The target is a NUDIX hydrolase from Breoghania.

Target sequence: MKQKRQYAALPFRVAEDTVEVLLLTSRGTGRWILPKGWPKKRMAPHKLAMLEAFEEAGVKGTIAKRAIGHFHYVKRMERRPDVQCRVAVFPMHVKMVLAQWPEMDERQRSWISLTQAAGMVEEAELSTILESFSPPH

Starting binder: DDDEEIRELVTNLVMEMFEVVEEAEDNGGSSDDAKEALREIYERYMRETEDNPELQRIFKVFYEQFLRFIEEESQ

This is the structural model for those sequences.
Amino acid sequence: MKQKRQYAALPFRVAEDTVEVLLLTSRGTGRWILPKGWPKKRMAPHKLAMLEAFEEAGVKGTIAKRAIGHFHYVKRMERRPDVQCRVAVFPMHVKMVLAQWPEMDERQRSWISLTQAAGMVEEAELSTILESFSPPH
Amino acid sequence: DDDEEIRELVTNLVMEMFEVVEEAEDNGGSSDDAKEALREIYERYMRETEDNPELQRIFKVFYEQFLRFIEEESQ
Repeated sequence: MKQKRQYAALPFRVAEDTVEVLLLTSRGTGRWILPKGWPKKRMAPHKLAMLEAFEEAGVKGTIAKRAIGHFHYVKRMERRPDVQCRVAVFPMHVKMVLAQWPEMDERQRSWISLTQAAGMVEEAELSTILESFSPPH
Repeated sequence: DDDEEIRELVTNLVMEMFEVVEEAEDNGGSSDDAKEALREIYERYMRETEDNPELQRIFKVFYEQFLRFIEEESQ
């Protein structure tokens, strides 16, 4: 099975007592996921993750240059062999939440506590990333 | 295709405007300077798309969101 790379943002905000992360519904199946996408030529991985957060989730902020972890999932393909995706996760401190954004009619977004988010995602590796996430200063 | 081109133009506008916001926060610039920079970006995109009123409407939606954000940060 061929492995391909994707880059995801972990959009977060900090309240007095809690850290919340933003999850999206996937197209089609409605699973809770991070905003993510395929590499683009001449774009650094963390910048691609930030672009996907804007396009899919309508958020912008300061994204870390280094991934905090990776997770794998199998992307089902209609007329081609399935692809294993290795997804790097870049935390993004959200500064701006847009009321309208490119995929707003295709996605639901929700701010969710870290503890709840870890229980909502299907990938065990991603659940572990969420359980251990601590925002940078 | 037209949908892909529209998406690219909107994304480019938003990325330019977000750079204005980031620079204002990093360099301590005034909100008036940031608003003027946003307006200059917006007017350029509007001039370049005079033949596409629907796209201009979308640009205005994003521009107004960035203006609102700057206003709220300055209060």

All structures and binding outcomes here are computed predictions, and none has been measured.

Q: The starting binder is our template. On its third helix, F66 packs against the target's M96, and F69 against K95 and M96. What do you predict for target engagement after F66A and F69M?

A: Probably weaker engagement. The mutant has no reliable pose. Removing both rings may leave this target strand poorly covered, though we cannot apportion the blame.

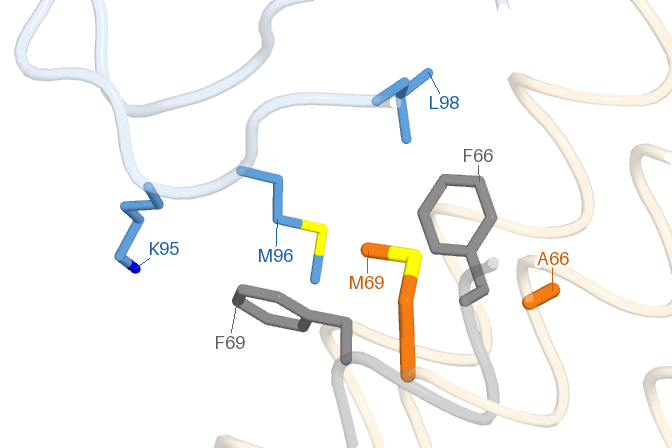
F66A and F69M near the target's K95, M96 and L98, with old side chains gray, new ones orange and target residues blue. These views use one predicted model apiece and draw its polar contacts as dashes; the text counts only contacts that most of the models share.

Q: Assume F69Y alone adds a hydroxyl to the ring lying against the target's K95 and M96. Is binding predicted to drop?

A: No, it is predicted to stay about level. Y69 packs on M96 and hydrogen-bonds to the K95 backbone, apparently an even trade. We keep F69.

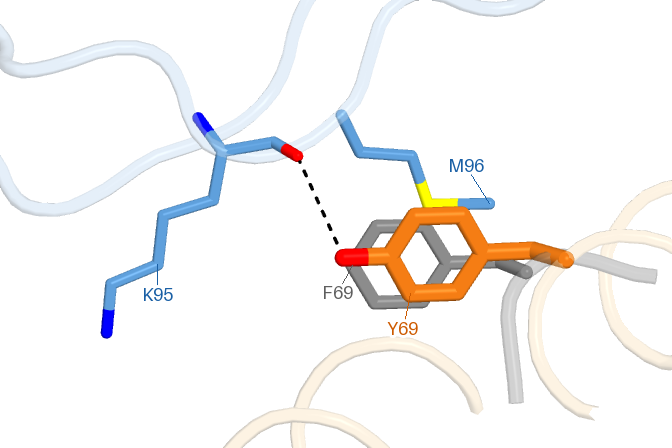
F69Y beside the target's K95 and M96.

Q: E25, on the binder's first helix, forms a salt bridge with the target's K95. The binder's Q65 packs on L98 and hydrogen-bonds to the A99 backbone in a target loop. Do E25A and Q65W make a better or a worse binder?

A: A worse one, by prediction, with no dependable pose. Alanine cannot pair with lysine, and bulky tryptophan lacks glutamine's amide; either could matter.

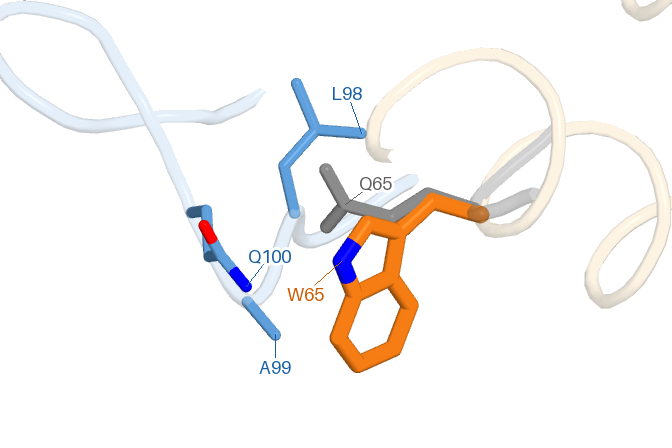
Q65W laid onto the template's pose, near the target's L98, A99 and Q100.

Q: The binder's R7, on helix 1, forms salt bridges with the target's E55 and E103, while Q65 holds L98 and A99. What follows from R7L with Q65R?

A: Probably weaker engagement, and the placement is uncertain. Leucine gives up the charge pairing, while arginine may be too long for glutamine's place against the loop.

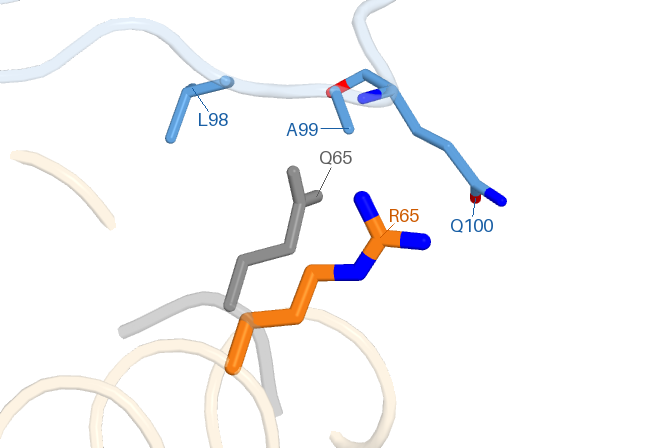
Q65R near the target's L98, A99 and Q100.

Q: F18, on the binder's first helix, packs on the target's K60 and G61, and F62, on its third, packs on F54. Assume F18Y and F62Y. Is binding predicted to drop?

A: No, it is predicted to rise sharply. Y18 packs on K60 and M96, Y62 reaches F54, L98, Q100 and W101, and the binder's Q65 gains packing on Q100. Tyrosine keeps the ring and adds a polar tip, which may suit a surface mixing greasy side chains with exposed backbone. The pair shares the credit, and both enter the template.

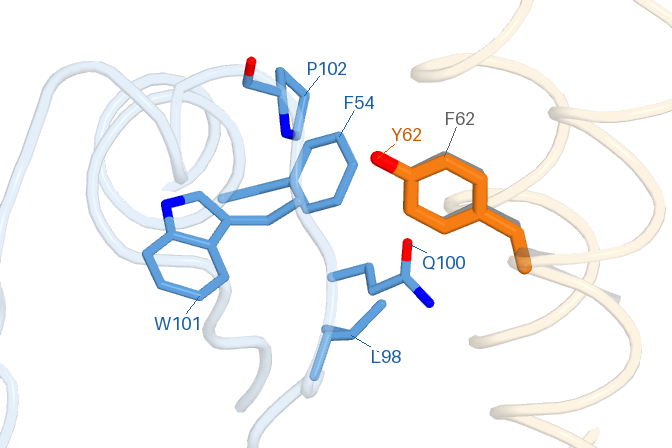
F62Y among the target's F54, L98, Q100, W101 and P102.

Q: In this template, V14 on helix 1 packs on the target's F54 and K60, and F66 on M96. Would you judge V14F with F66K better or worse?

A: Much worse, the prediction says, and no convincing pose emerges. A ring may crowd the space that valine fills, and lysine brings a charge against a nonpolar methionine.

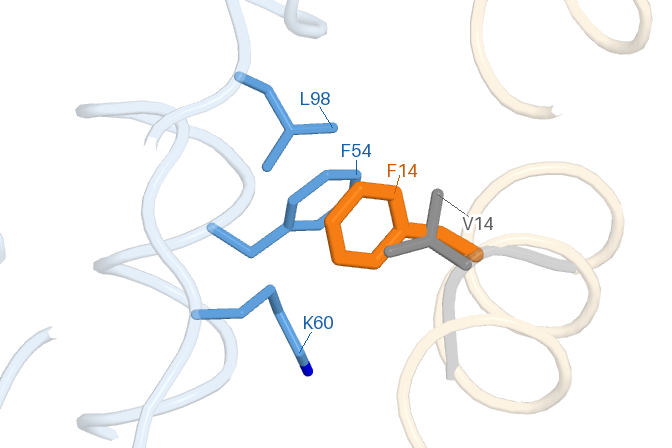
V14F laid onto the template's pose, near the target's F54, K60 and L98.

Q: The binder's T11 packs on L51 and hydrogen-bonds to E55 in a target helix. Its Q65 packs on L98 and Q100 and bonds to the backbone of A99 and Q100. Can you predict the consequence of T11V and Q65T?

A: Probably far weaker engagement, without a reliable pose. Valine preserves threonine's shape at 11, whereas threonine at 65 is probably too short to reach the loop backbone. That makes Q65T the likelier culprit, though it is not tested alone.

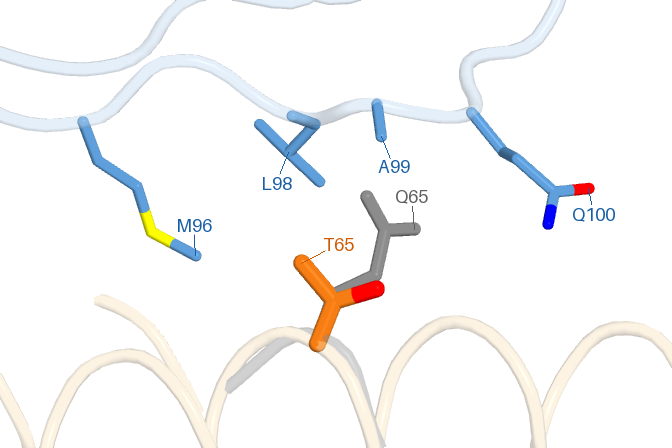
Q65T laid onto the template's pose, near the target's M96, L98, A99 and Q100.

Q: Assume Y18F and Q65I, changing the binder's ring on the target's K60 and M96 and its amide on the A99 and Q100 backbone. Is binding predicted to drop?

A: Yes, it is predicted to drop steeply, and the complex is uncertain. Isoleucine's side chain cannot make hydrogen bonds, which may cost the grip on the loop. The lost hydroxyl at 18 could contribute too.

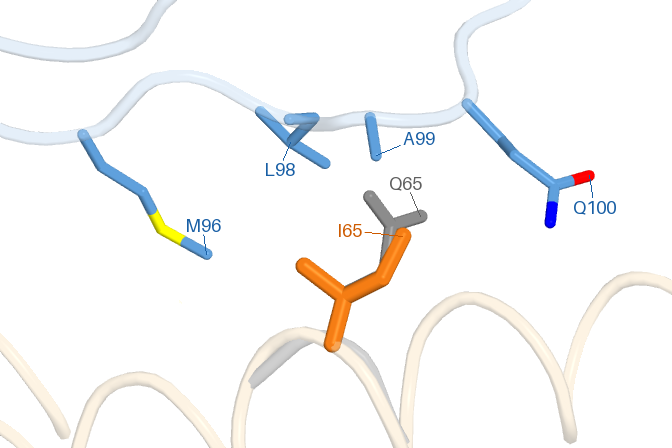
Q65I laid onto the template's pose, near the target's M96, L98, A99 and Q100.

Q: The binder's Y18 and F66 both touch the target's M96, and Y18 also touches K60. Do Y18E and F66Y give a better or a worse binder?

A: A much worse predicted binder, with no trustworthy pose. Glutamate might seem a natural partner for K60, but it sacrifices the ring's broad packing surface. A hydroxyl at 66 may also fit poorly beside M96.

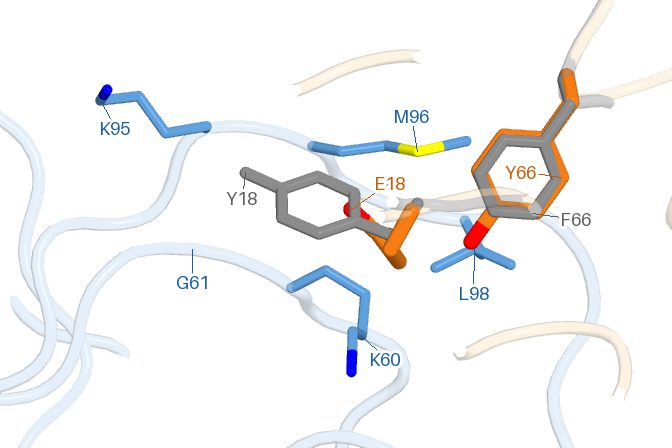
Y18E and F66Y laid onto the template's pose, near the target's K60, G61, K95 and M96.

Q: Take those same binder residues on the target's K60 and M96. What do you expect from Y18Q with F66M?

A: Probably far weaker engagement, again without a dependable placement. Both replacements are uncharged and flexible, so the result suggests that at least one of these positions needs a flat, rigid ring.

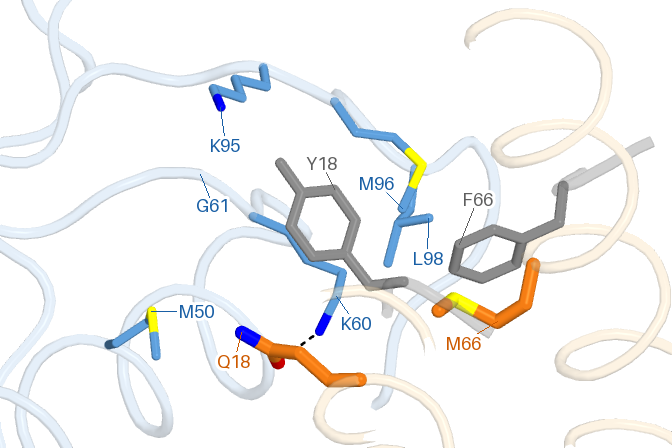
Y18Q and F66M near the target's M50, K60, G61, K95 and M96.

Q: Assume T11I alone, at the binder residue that packs on the target's L51 and hydrogen-bonds to E55. Is binding predicted to drop?

A: No, it is predicted to rise. I11 packs on both L51 and E55, so nonpolar contact with this helix seems worth more than the hydrogen bond. The binder's R7 also loses its salt bridge to E103, along with an unfavorable closeness to the target's R27. I11 joins the template.

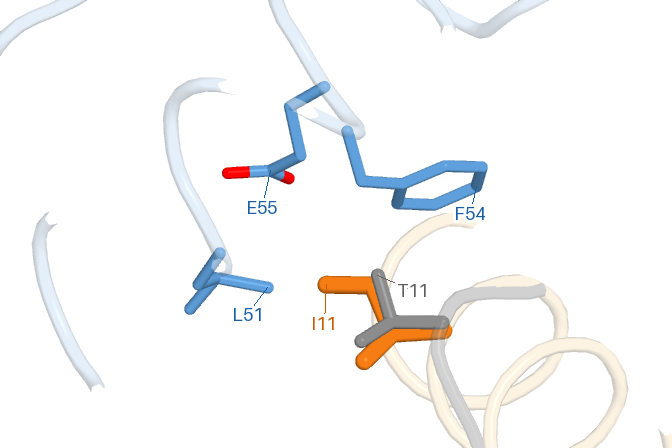
T11I beside the target's L51, F54 and E55.

Q: The binder's Y18 lies on the target's K60 and M96, and its Y62 on F54, L98 and W101. How would you assess Y18F with Y62I?

A: As a much worse binder, according to the prediction, with no clear pose. Both hydroxyls go, and branched isoleucine probably cannot span the three target residues that the ring covers.

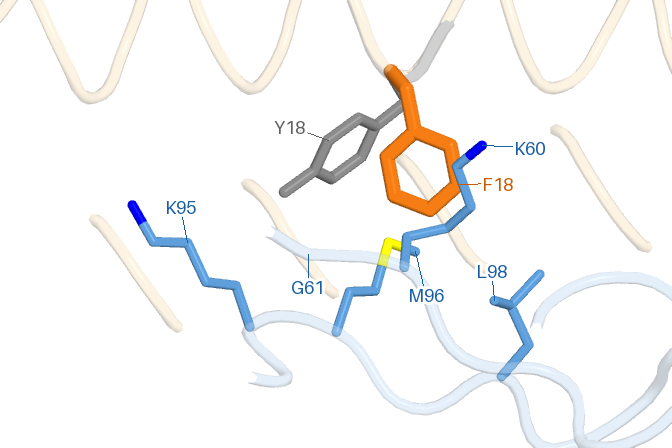
Y18F laid onto the template's pose, near the target's K60, G61, K95, M96 and L98.

Q: The binder's I11 packs on the target's L51 and E55. What does I11K do to predicted engagement?

A: It probably weakens it greatly. Although lysine could in principle pair with E55, K11 makes no steady target contact, and the binder shifts. Its M15 and Y18 move onto L51, and Y18 also onto F54. Meanwhile V14 leaves K60, Y18 leaves M96, and E25 loses its salt bridge to K95. A long, charged side chain seems a poor substitute for compact packing here.

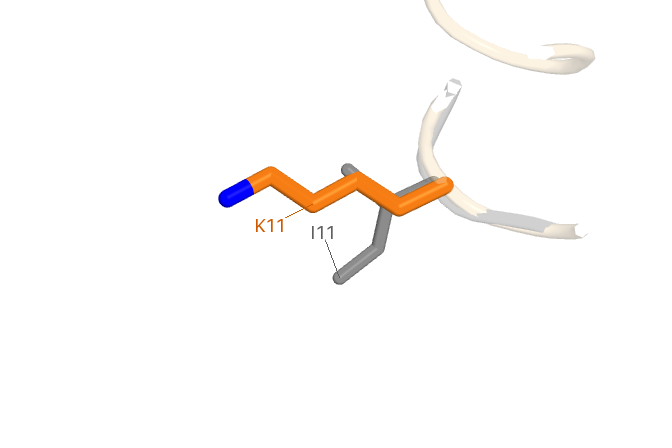
I11K with the old binder laid onto the new pose, and no target residue close enough to be drawn.

Q: Assume Y62E and F66L, where the binder's Y62 covers the target's F54, L98 and W101, and its F66 covers M96. Is binding predicted to drop?

A: Yes, a large drop is predicted. In a shifted pose, E62 forms a salt bridge with K60 and L66 only grazes M96. The binder's I11 and N12 meet the target's K47, while V14 trades F54 and K60 for M50, and Y18 loses M96. The new contacts apparently cannot repay the lost aromatic packing.

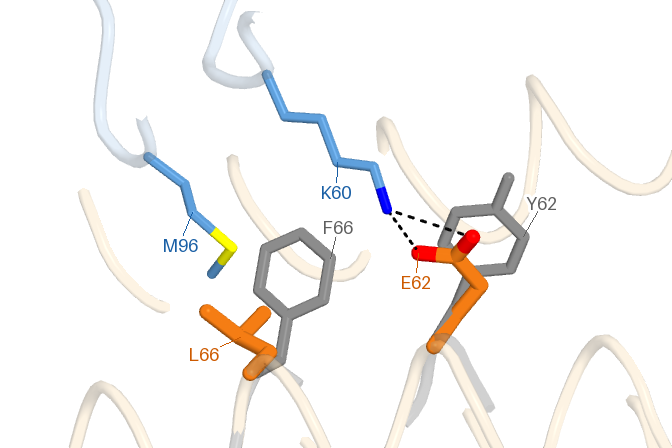
Y62E and F66L near the target's K60 and M96, with the old binder laid onto the new pose.

Q: With the binder's Y62 on the target's F54, L98 and W101, and its F69 on K95 and M96, is Y62F plus F69M better or worse?

A: Much worse in the prediction, with an uncertain pose. The hydroxyl at 62 may help seat that ring, or methionine may cover the target strand less well than phenylalanine.

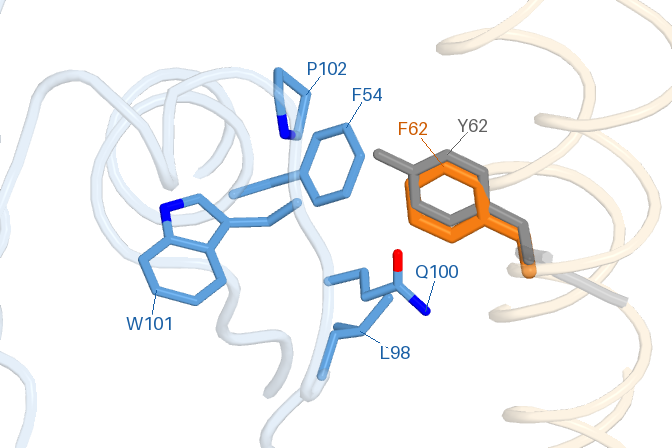
Y62F laid onto the template's pose, near the target's F54, L98, Q100, W101 and P102.

Q: The binder's V14 packs on the target's F54 and K60, and its Q65 holds L98, A99 and Q100. What do you predict for V14Q with Q65V?

A: Probably far weaker engagement. The binder adopts a different pose, with Q14 packing on F54 and bonding to the Q100 backbone, and V65 resting on M96. Exchanging the polar and nonpolar roles seems to undo the original fit, so placement matters as well as composition.

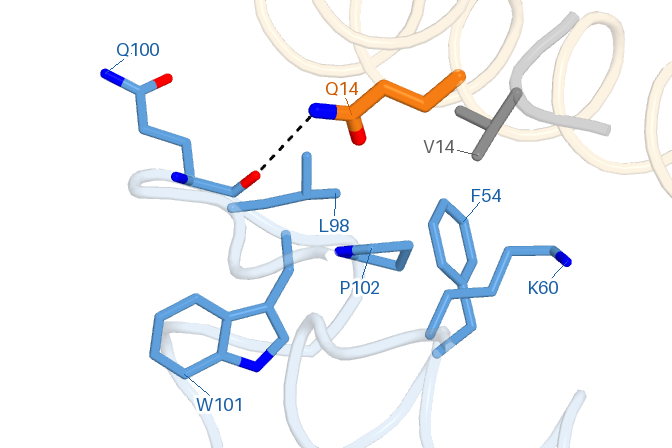
V14Q near the target's F54, K60, L98, Q100, W101 and P102.

Q: Assume Y62F and F69W, changing the binder's ring on the target's F54, L98 and W101 and its ring on K95 and M96. Is binding predicted to drop?

A: Yes, it is predicted to fall a long way, with no reliable pose. Both positions stay aromatic, so a ring alone seems insufficient. Tryptophan may be too large, and the recurrence of Y62F hints that the hydroxyl matters, though the contacts do not show why.

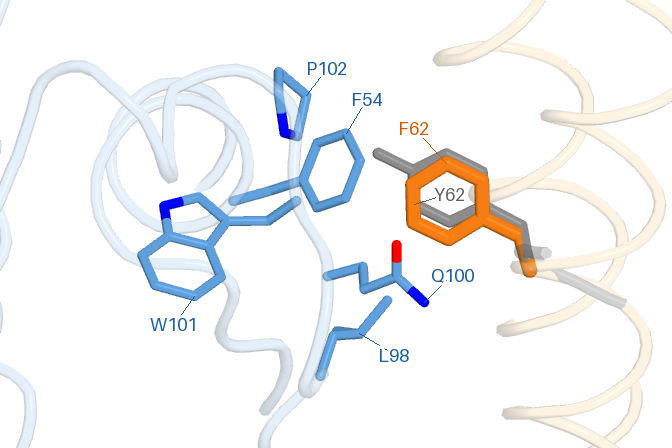
Y62F laid onto the template's pose, beside the target's F54, L98, Q100, W101 and P102.

Q: The binder's Q65 bonds to the target's backbone at A99 and Q100, and its F69 packs on K95 and M96. Would Q65E with F69L make a better or a worse binder?

A: A much worse one, as modelled, with no convincing placement. Glutamate matches glutamine's shape but is charged and cannot donate a hydrogen bond, while leucine offers less surface than a ring. Either could be responsible.

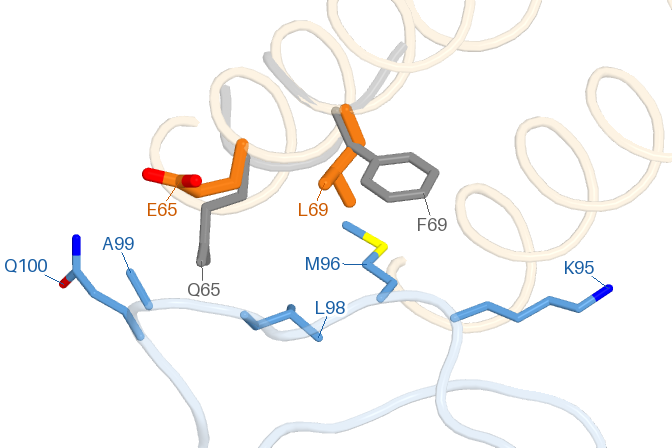
Q65E and F69L laid onto the template's pose, near the target's K95, M96, L98, A99 and Q100.

Q: The binder's I11 packs on the target's L51 and E55, while M15, a helical turn away, has no steady target contact. What do you predict for I11V with M15N?

A: Probably stronger engagement. V11 packs on L51, F54 and E55, and N15 hydrogen-bonds to K60. The binder's R7 gains packing on E55 and P102 and recovers its salt bridge to E103. A smaller nonpolar residue may let the helices nestle together while asparagine adds a polar contact, but their contributions are not separated. Both are kept. Valine's fit here also strengthens the suspicion that Q65T caused the earlier loss alongside T11V.

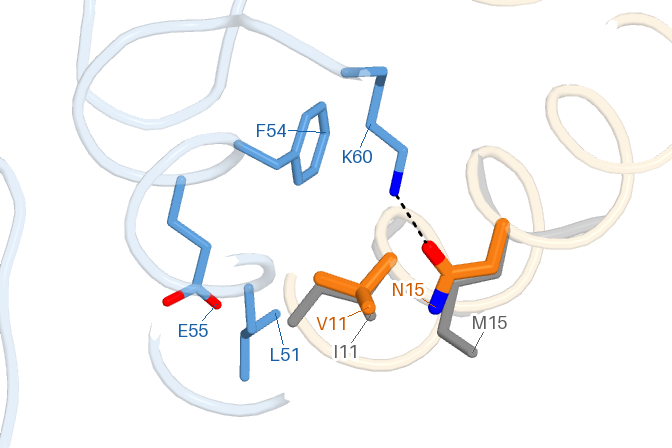
I11V and M15N near the target's L51, F54, E55 and K60.

This last mutant is the best design. It carries T11V, M15N, F18Y and F62Y relative to the start, and is predicted to bind far better, with a confidently modelled interface.

Final binder: DDDEEIRELVVNLVNEMYEVVEEAEDNGGSSDDAKEALREIYERYMRETEDNPELQRIFKVYYEQFLRFIEEESQ

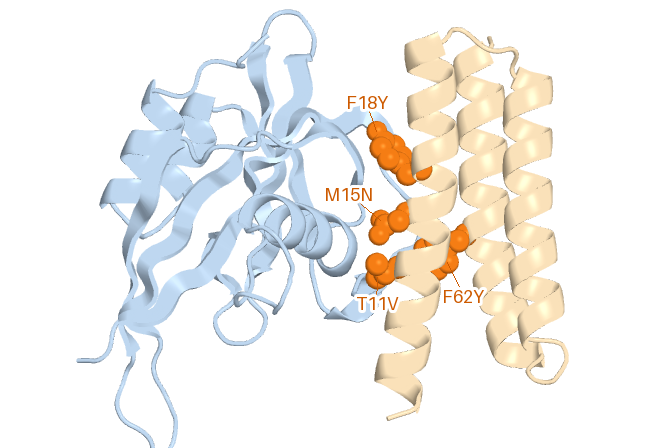
The final complex, with the target pale blue, the binder pale orange and side chains that differ from the start as orange spheres.

So what does this target want? On the binder's first helix, the predictions favor compact nonpolar residues against the target's L51 and F54: valine or isoleucine at 11 and valine at 14. Around them, the best design has R7 paired with the target's E55 and E103, N15 bonded to K60, Y18 across K60, G61 and M96, and E25 paired with K95.

On the third helix, they favor tyrosine at 62 against the target's F54, L98 and W101, glutamine at 65 for the loop backbone, and phenylalanine at 66 and phenylalanine or tyrosine at 69 over M96.

They disfavor replacing Q65, removing those rings, enlarging V14, or putting charges at packing positions, even where a salt bridge looks available. Most of these warnings come from paired mutations, so they are less certain for any one residue than the warning against lysine at 11.